Side-chain replacements in a nanobody modelled against ribonuclease VapC

The starting design was a nanobody (VHH) of 113 residues, and its target was ribonuclease VapC from the Patescibacteria group, possibly a single domain of that protein. All structures and binding changes reported here are predictions of a computational model, not experimental observations.

Target sequence: MHTYVLDTSVAVQWFHRSKEFHVSEAKRVWQDLSAGKINIILPDILFLELLNVFIKGKGSSPESSYLILSELYKSPVTIVETSLPVLEIAARLMEQYNLASYDAYFLALAQYEGCKLISDDEKAHGKVKDRTVIMLSQYK

Starting nanobody sequence: QVQLQESGGGLVQPGGSLRLSCAASGTSNLSNFVGWYRQAPGKERELVASITLFDYKKYAESVEGRFTISRDNVKNTLYLQMNSLKPEDTAMYYCRDIFYDSWGQGTQVTVSS

In silico complex, binder last:
């Protein structure tokens, strides 16, 4: 059984359809989680990023955003709090790959947990040449 | 974002059936978080049925077993099949894209003998 950390760019595809999304792969990740074939760890900061995407990026109302986040909270994901050991790793990754802190934190968490990160953010994680990163298009 | 237009409402006898349609247009397709709401006179608008998370469907207790929500992503259309209609189902029915918080203008369903 595999464990993954998901980037915000993957999680948003469970709710919003876009022509450039990898819809089949995102759906398969959800199906595998729901069937108990994989485990998913989400850092708590992901939820703040989702709020920003929903309200500032897509114009969702506070009510709609709450409903969507409630669905995710009820799902079988594991939510973990921001921690100092992971922040230490994130700071090194920020320097090494010139990443913003949020992007680096997802990768740092995956390294800390000894698992892989699934991302659909080509600009942030696509440039990372580390076996920890799986781009969503490669998910089987 | 997305513009919504309902159709298929009307007058029907108790025990009858109707199928509501919600056609979506505009710059975006329907999101993966969509639903049907209804509002009877003097009452608050209530959720009737929703689709989230790749076909996870949720129904109000009062309609479960009688109503079926579905969608056609090619036609960008949301449906509500309503069977075994009761007078208490009389309401204005609204389509909503919950992600974009977009509402249609509504279609009236009236169930009476």
């Amino acid at each position: 059984m595999h464990t993954y950390v998901l980037d915000t760019s993957v999680a948003v595809q469970w709710f919003h359809r876009s022509k450039e999304f990898h819809v089949s792969e995102a759906k398969r990740v959800w199906q595998d989680l729901s069937a108990g074939k994989i485990n998913i760890i989400l850092p708590d900061i992901l939820f703040l990023e989702l709020l920003n995407v929903f309200i500032k990026g897509k114009g969702s109302s506070p009510e709609s955003s709450y409903l969507i986040l409630s669905e995710l909270y009820k799902s079988p994901v594991t939510i973990v709090e921001t921690s100092l050991p992971v922040l230490e790793i994130a700071a090194r990754l920020m320097e090494q790959y010139n990443l913003a802190s949020y992007d680096a934190y997802f990768l740092a968490l995956a390294q800390y947990e000894g698992c892989k990160l699934i991302s659909d953010d080509e600009k942030a994680h696509g440039k990372v040449k580390d076996r920890t990163v799986i781009m969503l298009s490669q998910y089987k | 974002q997305v513009q919504l237009q309902e159709s298929g409402g009307g007058l029907v006898q108790p025990g009858g059936s109707l199928r509501l349609s919600c056609a979506a247009s505009g710059t975006s397709n329907l999101s993966n978080f969509v639903g049907w709401y209804r509002q009877a006179p003097g009452k608050e608008r209530e959720l009737v049925a929703s689709i989230t998370l790749f076909d996870y469907k949720k129904y109000a207790e009062s309609v479960e077993g009688r109503f079926t929500i579905s969608r056609d992503n090619v036609k960008n259309t949301l449906y509500l099949q309503m069977n075994s209609l009761k007078p208490e189902d009389t309401a204005m029915y609204y389509c909503r894209d919950i992600f974009y918080d977009s509402w249609g203008q509504g279609t009236q369903v009236t169930v009476s003998s």

Residues are numbered sequentially along each chain, not by an antibody scheme. The nanobody sat on a largely helical surface, touching it with all three binding loops (CDRs). In CDR1, Asn32 made a backbone hydrogen bond with target Phe15, and Phe33 lay against target Leu67, Ile68 and Glu71. In CDR2, Leu53 and Phe54 covered target Trp14 and Trp30. CDR3, from Arg96 to Asp101, met target His16 and residues between target Phe54 and Ile68. Both chains have a Phe54 and a Lys58.

Each mutant was made from, and compared with, the best design up to that point, called the parent. All replacements were in the nanobody.

Mutant 1. Arg96 to Glu with Tyr100 to Pro was predicted to bind worse. No reliable pose was obtained. In the parent, Arg96 formed a salt bridge with target Glu63 and a hydrogen bond to target Ser64, while Tyr100 lay against target His16 and hydrogen-bonded to it. Glutamate would put like charges together, and proline lacks both the aromatic ring and the hydroxyl, so either change could have been responsible.

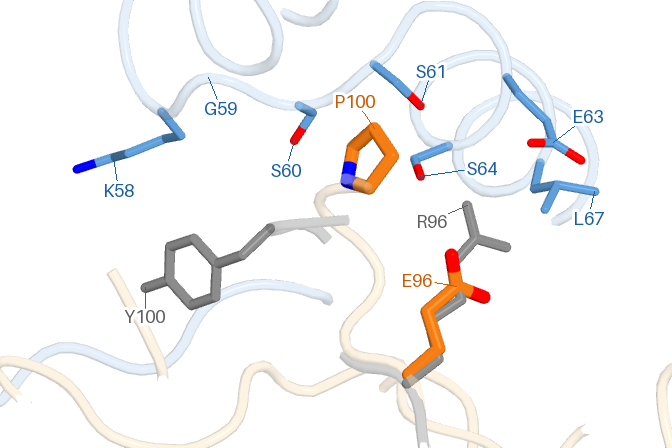
Arg96 to Glu and Tyr100 to Pro, laid onto the parent's pose near target Ser61, Glu63 and Ser64, with old side chains gray, new ones orange and target residues blue. These views use one predicted model apiece and draw its polar contacts as dashes; the discussion ignores those that don't recur across predictions.

Mutant 2. Tyr56 to Trp with Phe99 to Asp ranked worse, and the model could not place the mutant with confidence. Tyr56, in CDR2, had made no consistent contact. Phe99 had nestled among target His16, Phe54, Lys58 and Ile68. A small, charged aspartate probably suited that largely nonpolar site poorly, although its effect was not isolated.

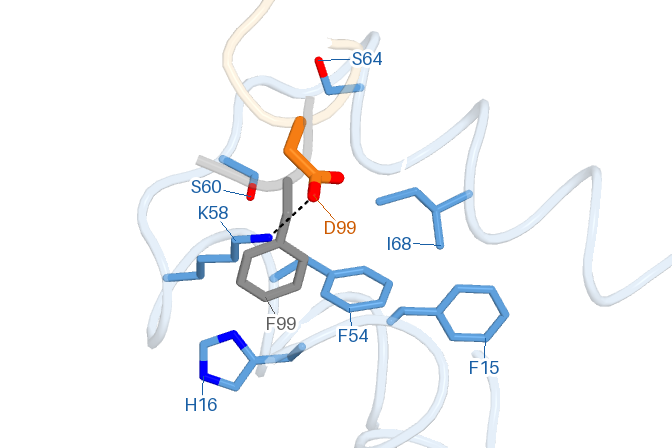
Phe99 to Asp, with target Phe15, His16, Phe54, Lys58 and Ile68.

Mutant 3. With Arg96 to Gln and Tyr100 to Thr, the modelled interaction got weaker. The binding position was uncertain. Glutamine can hydrogen-bond but cannot form a salt bridge with target Glu63, and threonine offers target His16 much less surface than tyrosine. Charge repulsion was therefore not needed for changes at this pair of positions to score poorly.

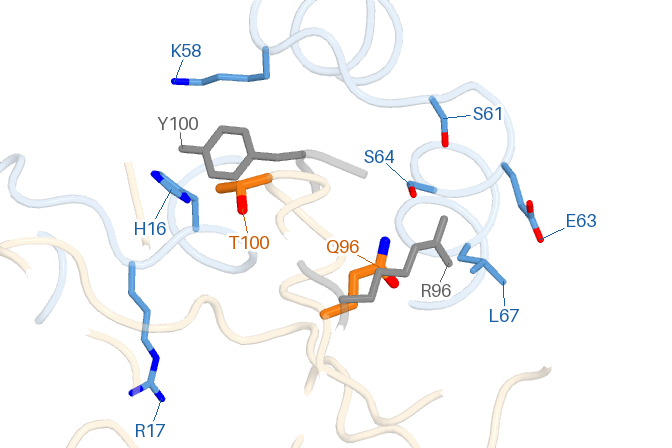
Arg96 to Gln and Tyr100 to Thr, with target His16, Glu63 and Ser64.

Mutant 4. Phe54 to Lys was predicted to be damaging. The model settled on no dependable arrangement. The original ring had rested on target Trp14, Lys27 and Trp30. Lysine gave up that flat hydrophobic surface and would bring a positive charge near target Lys27. As a lone replacement, it suggested that this site favored a nonpolar ring.

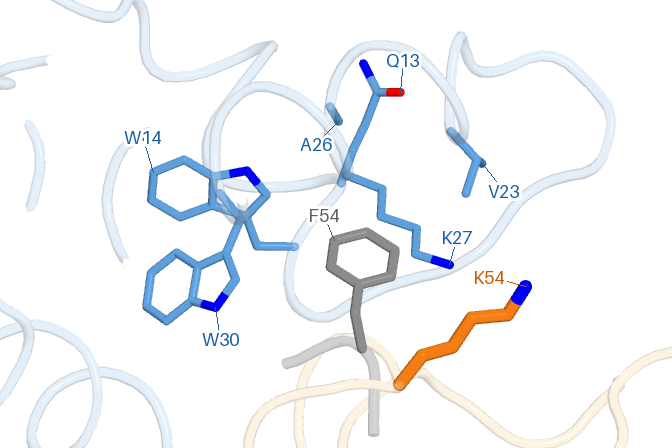
Phe54 to Lys, with target Trp14, Lys27 and Trp30.

Mutant 5. Asn32 to Val with Phe54 to Gln gave a poorer predicted binder, again without a trustworthy pose. Asn32 had lain against target Phe15 and Arg17. Valine could in principle keep its backbone hydrogen bond, though branching might crowd the loop. Glutamine put a polar group beside the target tryptophans, a plausible cost given mutant 4.

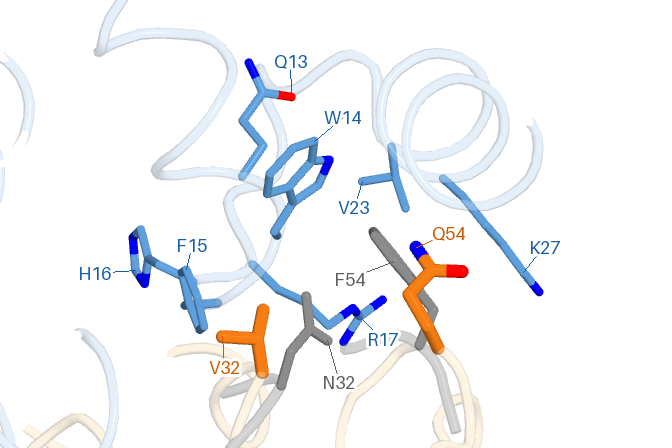
Asn32 to Val and Phe54 to Gln, laid onto the parent's pose near target Trp14, Phe15, Arg17 and Lys27.

Mutant 6. Phe33 to Tyr ranked worse. Phe33 had contacted target Leu67, Ile68 and Glu71, and tyrosine added only a hydroxyl to the same ring. The mutant could not be positioned reliably, and the parent's contacts did not explain the result.

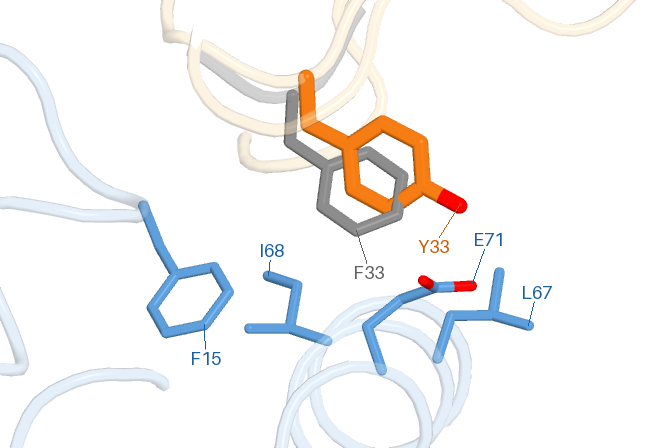
Phe33 to Tyr, with target Phe15, Leu67, Ile68 and Glu71.

Mutant 7. Tyr100 to His with Asp101 to Leu was predicted to bind worse. Its placement remained unresolved. Asp101 had hydrogen-bonded to target Ser61, which a leucine side chain cannot do, and the shorter histidine might not have met target His16 as tyrosine did. The two effects could not be separated.

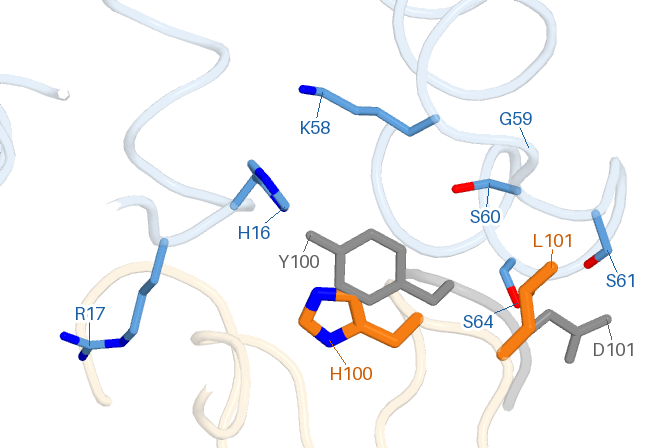
Tyr100 to His and Asp101 to Leu, with target His16, Ser61 and Ser64.

Mutant 8. Ile98 to Val was predicted to be advantageous. Valine kept the backbone hydrogen bond and packing with target Ser64 and, despite being smaller, also touched target Leu67 and Ile68. Elsewhere, Phe33 reached target Phe15, Leu53 made a backbone hydrogen bond to target Trp30, and Asp101 bonded to target Ser64. Removing one methyl group apparently let the nanobody settle closer. This mutant became the parent.

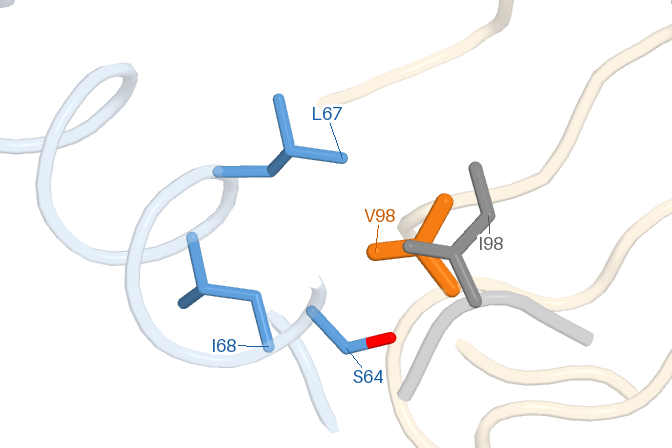
Ile98 to Val, with target Ser64, Leu67 and Ile68.

Mutant 9. Leu53 to Trp with Phe54 to Glu ranked far worse, and no convincing complex emerged. In the parent, these neighbors together covered target Trp14, Phe15, Ala26, Lys27 and Trp30. Tryptophan may have been too bulky at position 53, while glutamate placed a charge on a largely hydrophobic patch.

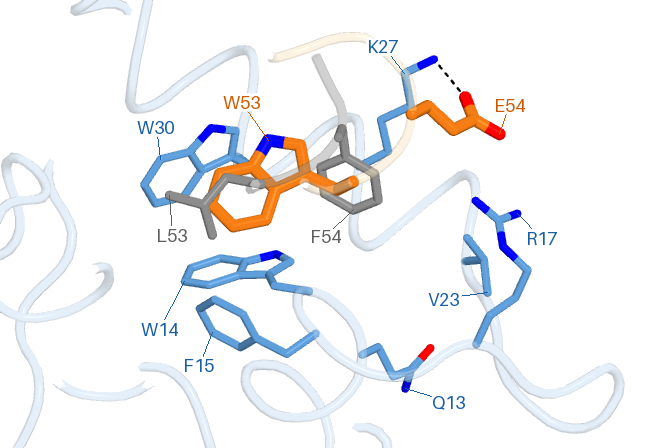
Leu53 to Trp and Phe54 to Glu, with target Trp14, Phe15, Lys27 and Trp30.

Mutant 10. Phe33 to Tyr with Thr52 to Val gave a better predicted binder. Tyr33 retained the contacts with target Phe15, Leu67, Ile68 and Glu71. In CDR2, Val52 gave up threonine's hydrogen bond to target Glu71 but still lay against it, and added contact with target Phe15. Asp101 gained a bond to the backbone of target Ser61. The contrast with mutant 6 suggested that the effect of Tyr33 depended on Val52, Val98 or both, or that Val52 outweighed a cost. Both replacements were carried forward.

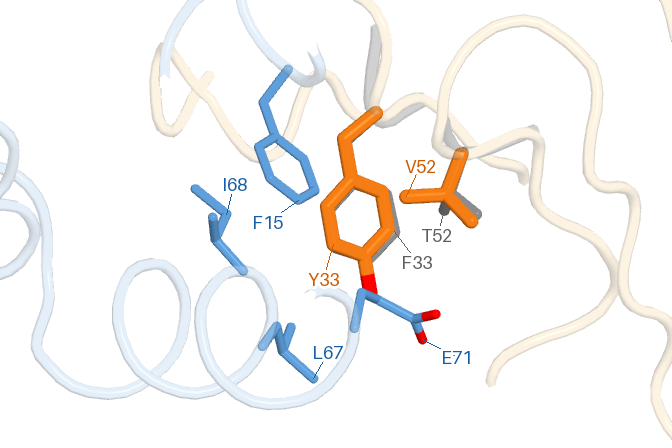
Phe33 to Tyr and Thr52 to Val, with target Phe15, Leu67, Ile68 and Glu71.

Mutant 11. With Asn29 to Gly and Tyr33 to Trp, the modelled interaction got much weaker. Asn29, in CDR1, had only grazed target Arg17, and glycine made no lasting contact. Trp33 stayed on target Leu67, Ile68 and Glu71 but left target Phe15. Val52 lost its packing, and Leu30 lost a backbone hydrogen bond to target Arg17. The larger ring may have displaced its neighbors, or glycine may have loosened the loop.

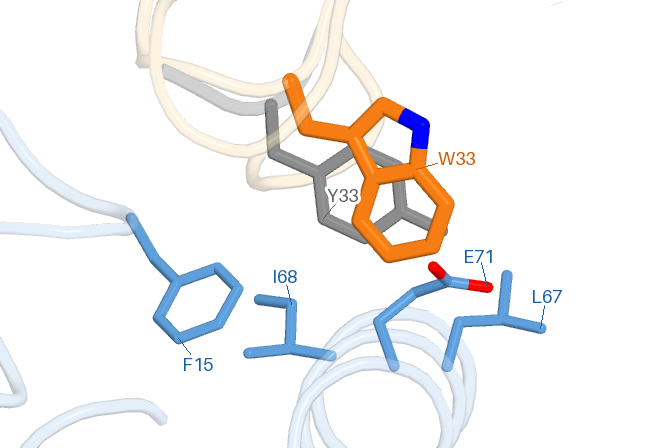
Tyr33 to Trp, with target Phe15, Leu67, Ile68 and Glu71.

Mutant 12. Leu53 to Met with Phe99 to Tyr was predicted to bind better. Met53 kept leucine's contacts with target Trp14, Phe15 and Trp30 and extended to target Glu71 and Ser75, as a longer, flexible side chain might. Tyr99 occupied the same site as phenylalanine, among target Phe15, His16, Phe54 and Lys58. New hydrogen bonds joined Tyr33 to target Glu71 and Asn32 to the backbone of target His16, while Tyr100 stopped packing against that histidine. Neither replacement could be credited alone, and both passed into the new parent.

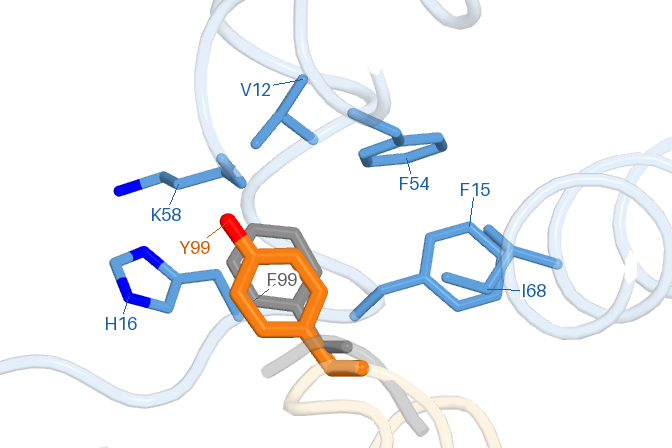
Phe99 to Tyr, with target Phe15, His16, Phe54 and Lys58.

Mutant 13. Asn32 to Lys with Phe54 to Asp was predicted to be highly damaging. Lys32 touched more of the target, from Gln13 to Arg17, and Asp54 formed a salt bridge with target Arg17. However, position 54 no longer covered target Trp14, Ala26, Lys27 and Trp30. Met53 lost its backbone bond to target Trp30, and both it and Tyr33 lost interactions with target Glu71. The new contacts apparently could not repay these losses.

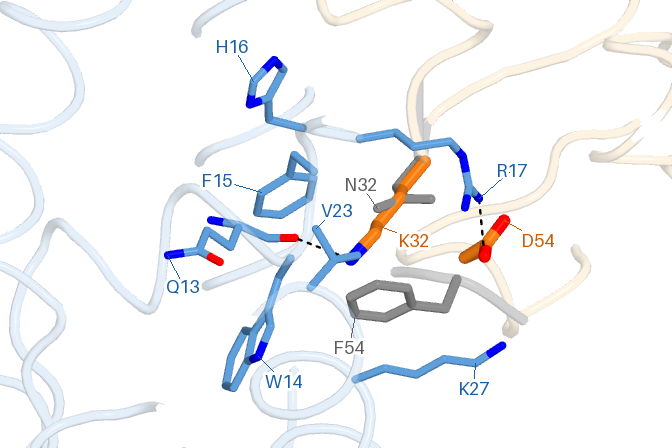
Asn32 to Lys and Phe54 to Asp, with target Gln13, Trp14, Phe15 and Arg17.

Mutant 14. Met53 to Asn with Phe54 to Asn gave a much poorer predicted binder. Asn53 only brushed target Trp14 and Trp30, and Asn54 made no persistent contact. Tyr56 came to rest on target Trp30, but the hydrogen bonds from Asp55 to that residue and from Leu30 to target Arg17 disappeared. Short polar side chains probably left the aromatic patch inadequately covered.

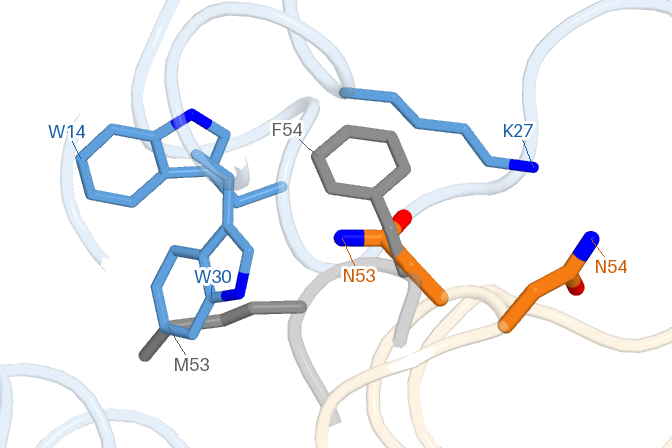
Met53 to Asn and Phe54 to Asn, with the parent laid onto the new pose near target Trp14, Lys27 and Trp30.

Mutant 15. Met53 to Leu with Val98 to Ile ranked far worse. Both restored starting residues. Leu53 no longer reached target Glu71 or Ser75 and lacked the backbone bond to target Trp30. Ile98 kept its backbone bond to target Ser64 but stopped packing on it. Tyr100 regained contact with target His16, while Tyr33 and Asp55 lost their bonds to target Glu71 and Trp30, respectively. The result agreed with mutants 8 and 12 and suggested that shape mattered even among similar hydrophobic residues.

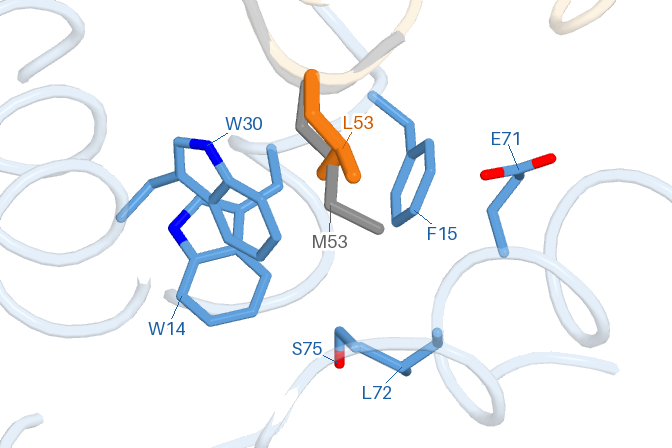
Met53 to Leu, with target Trp14, Phe15, Trp30, Glu71 and Ser75.

Mutant 16. Tyr33 to Gln with Asp101 to Tyr was predicted to bind much worse, with no well-defined pose. Glutamine removed the ring lying on target Leu67 and Ile68. Asp101 had hydrogen-bonded to target Ser61 and Ser64, and a bulky tyrosine was unlikely to reproduce that compact arrangement.

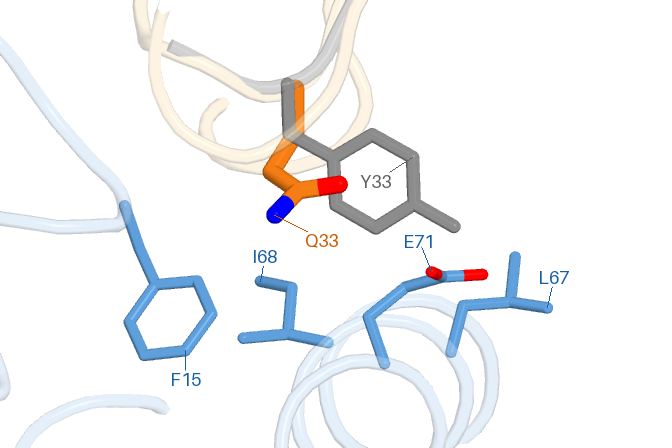
Tyr33 to Gln, with target Phe15, Leu67, Ile68 and Glu71.

Mutant 17. With Tyr33 to Asn and Asp101 to Pro, the modelled interaction got far weaker. The model again found no secure placement. Asparagine was probably too small and polar to span target Leu67, Ile68 and Glu71. Proline offered no side-chain hydrogen bonds to the target serines and would constrain CDR3. Either change could have accounted for the loss.

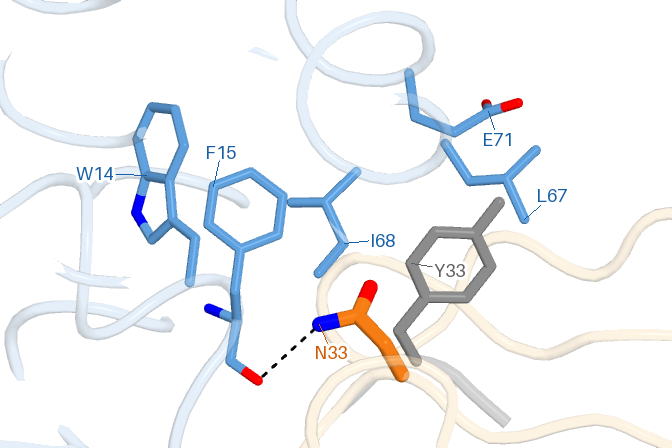
Tyr33 to Asn, with target Phe15, Leu67, Ile68 and Glu71.

The best design overall was mutant 12, which carried Phe33 to Tyr, Thr52 to Val, Leu53 to Met, Ile98 to Val and Phe99 to Tyr. It was predicted to bind far better than the start, and its modelled interface was of moderate confidence.

Final nanobody sequence: QVQLQESGGGLVQPGGSLRLSCAASGTSNLSNYVGWYRQAPGKERELVASIVMFDYKKYAESVEGRFTISRDNVKNTLYLQMNSLKPEDTAMYYCRDVYYDSWGQGTQVTVSS

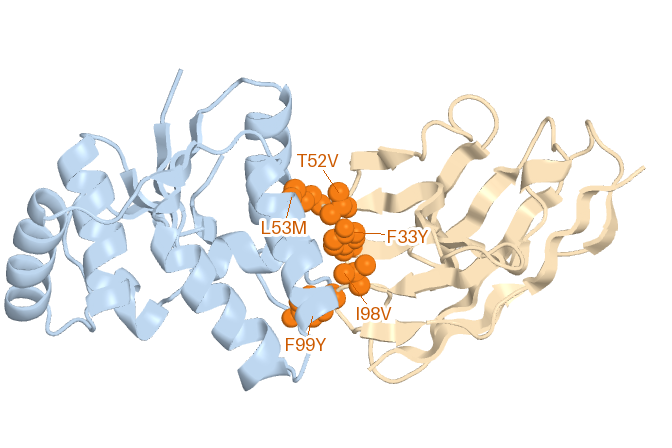
The whole final complex, with the target pale blue, the nanobody pale orange and side chains that differ from the start as orange spheres.

Overall, the predictions favored hydrophobic coverage of target Trp14, Phe15 and Trp30, supplied by nanobody Val52, the flexible Met53 and the ring of Phe54. They also favored aromatic residues at two further sites: Tyr33 across target Leu67, Ile68 and Glu71, and Tyr99 among target Phe15, His16, Phe54 and Lys58. Beside target Ser64 and Leu67, the smaller Val98 was preferred to isoleucine. On the polar side, the favored designs kept Asn32 against the target backbone at Phe15 and His16, the positive Arg96 opposite target Glu63, and the short, hydrogen-bonding Asp101 at target Ser61 and Ser64.

The predictions disfavored every polar or charged residue tried at nanobody position 54, even one that formed a salt bridge. They also ran against mutants with tryptophan or asparagine at 53, tryptophan or an amide at 33, aspartate at 99, or any replacement tried at 32, 96, 100 or 101. Apart from Phe54 to Lys, these changes were made in pairs, so they argue against combinations more firmly than against individual residues.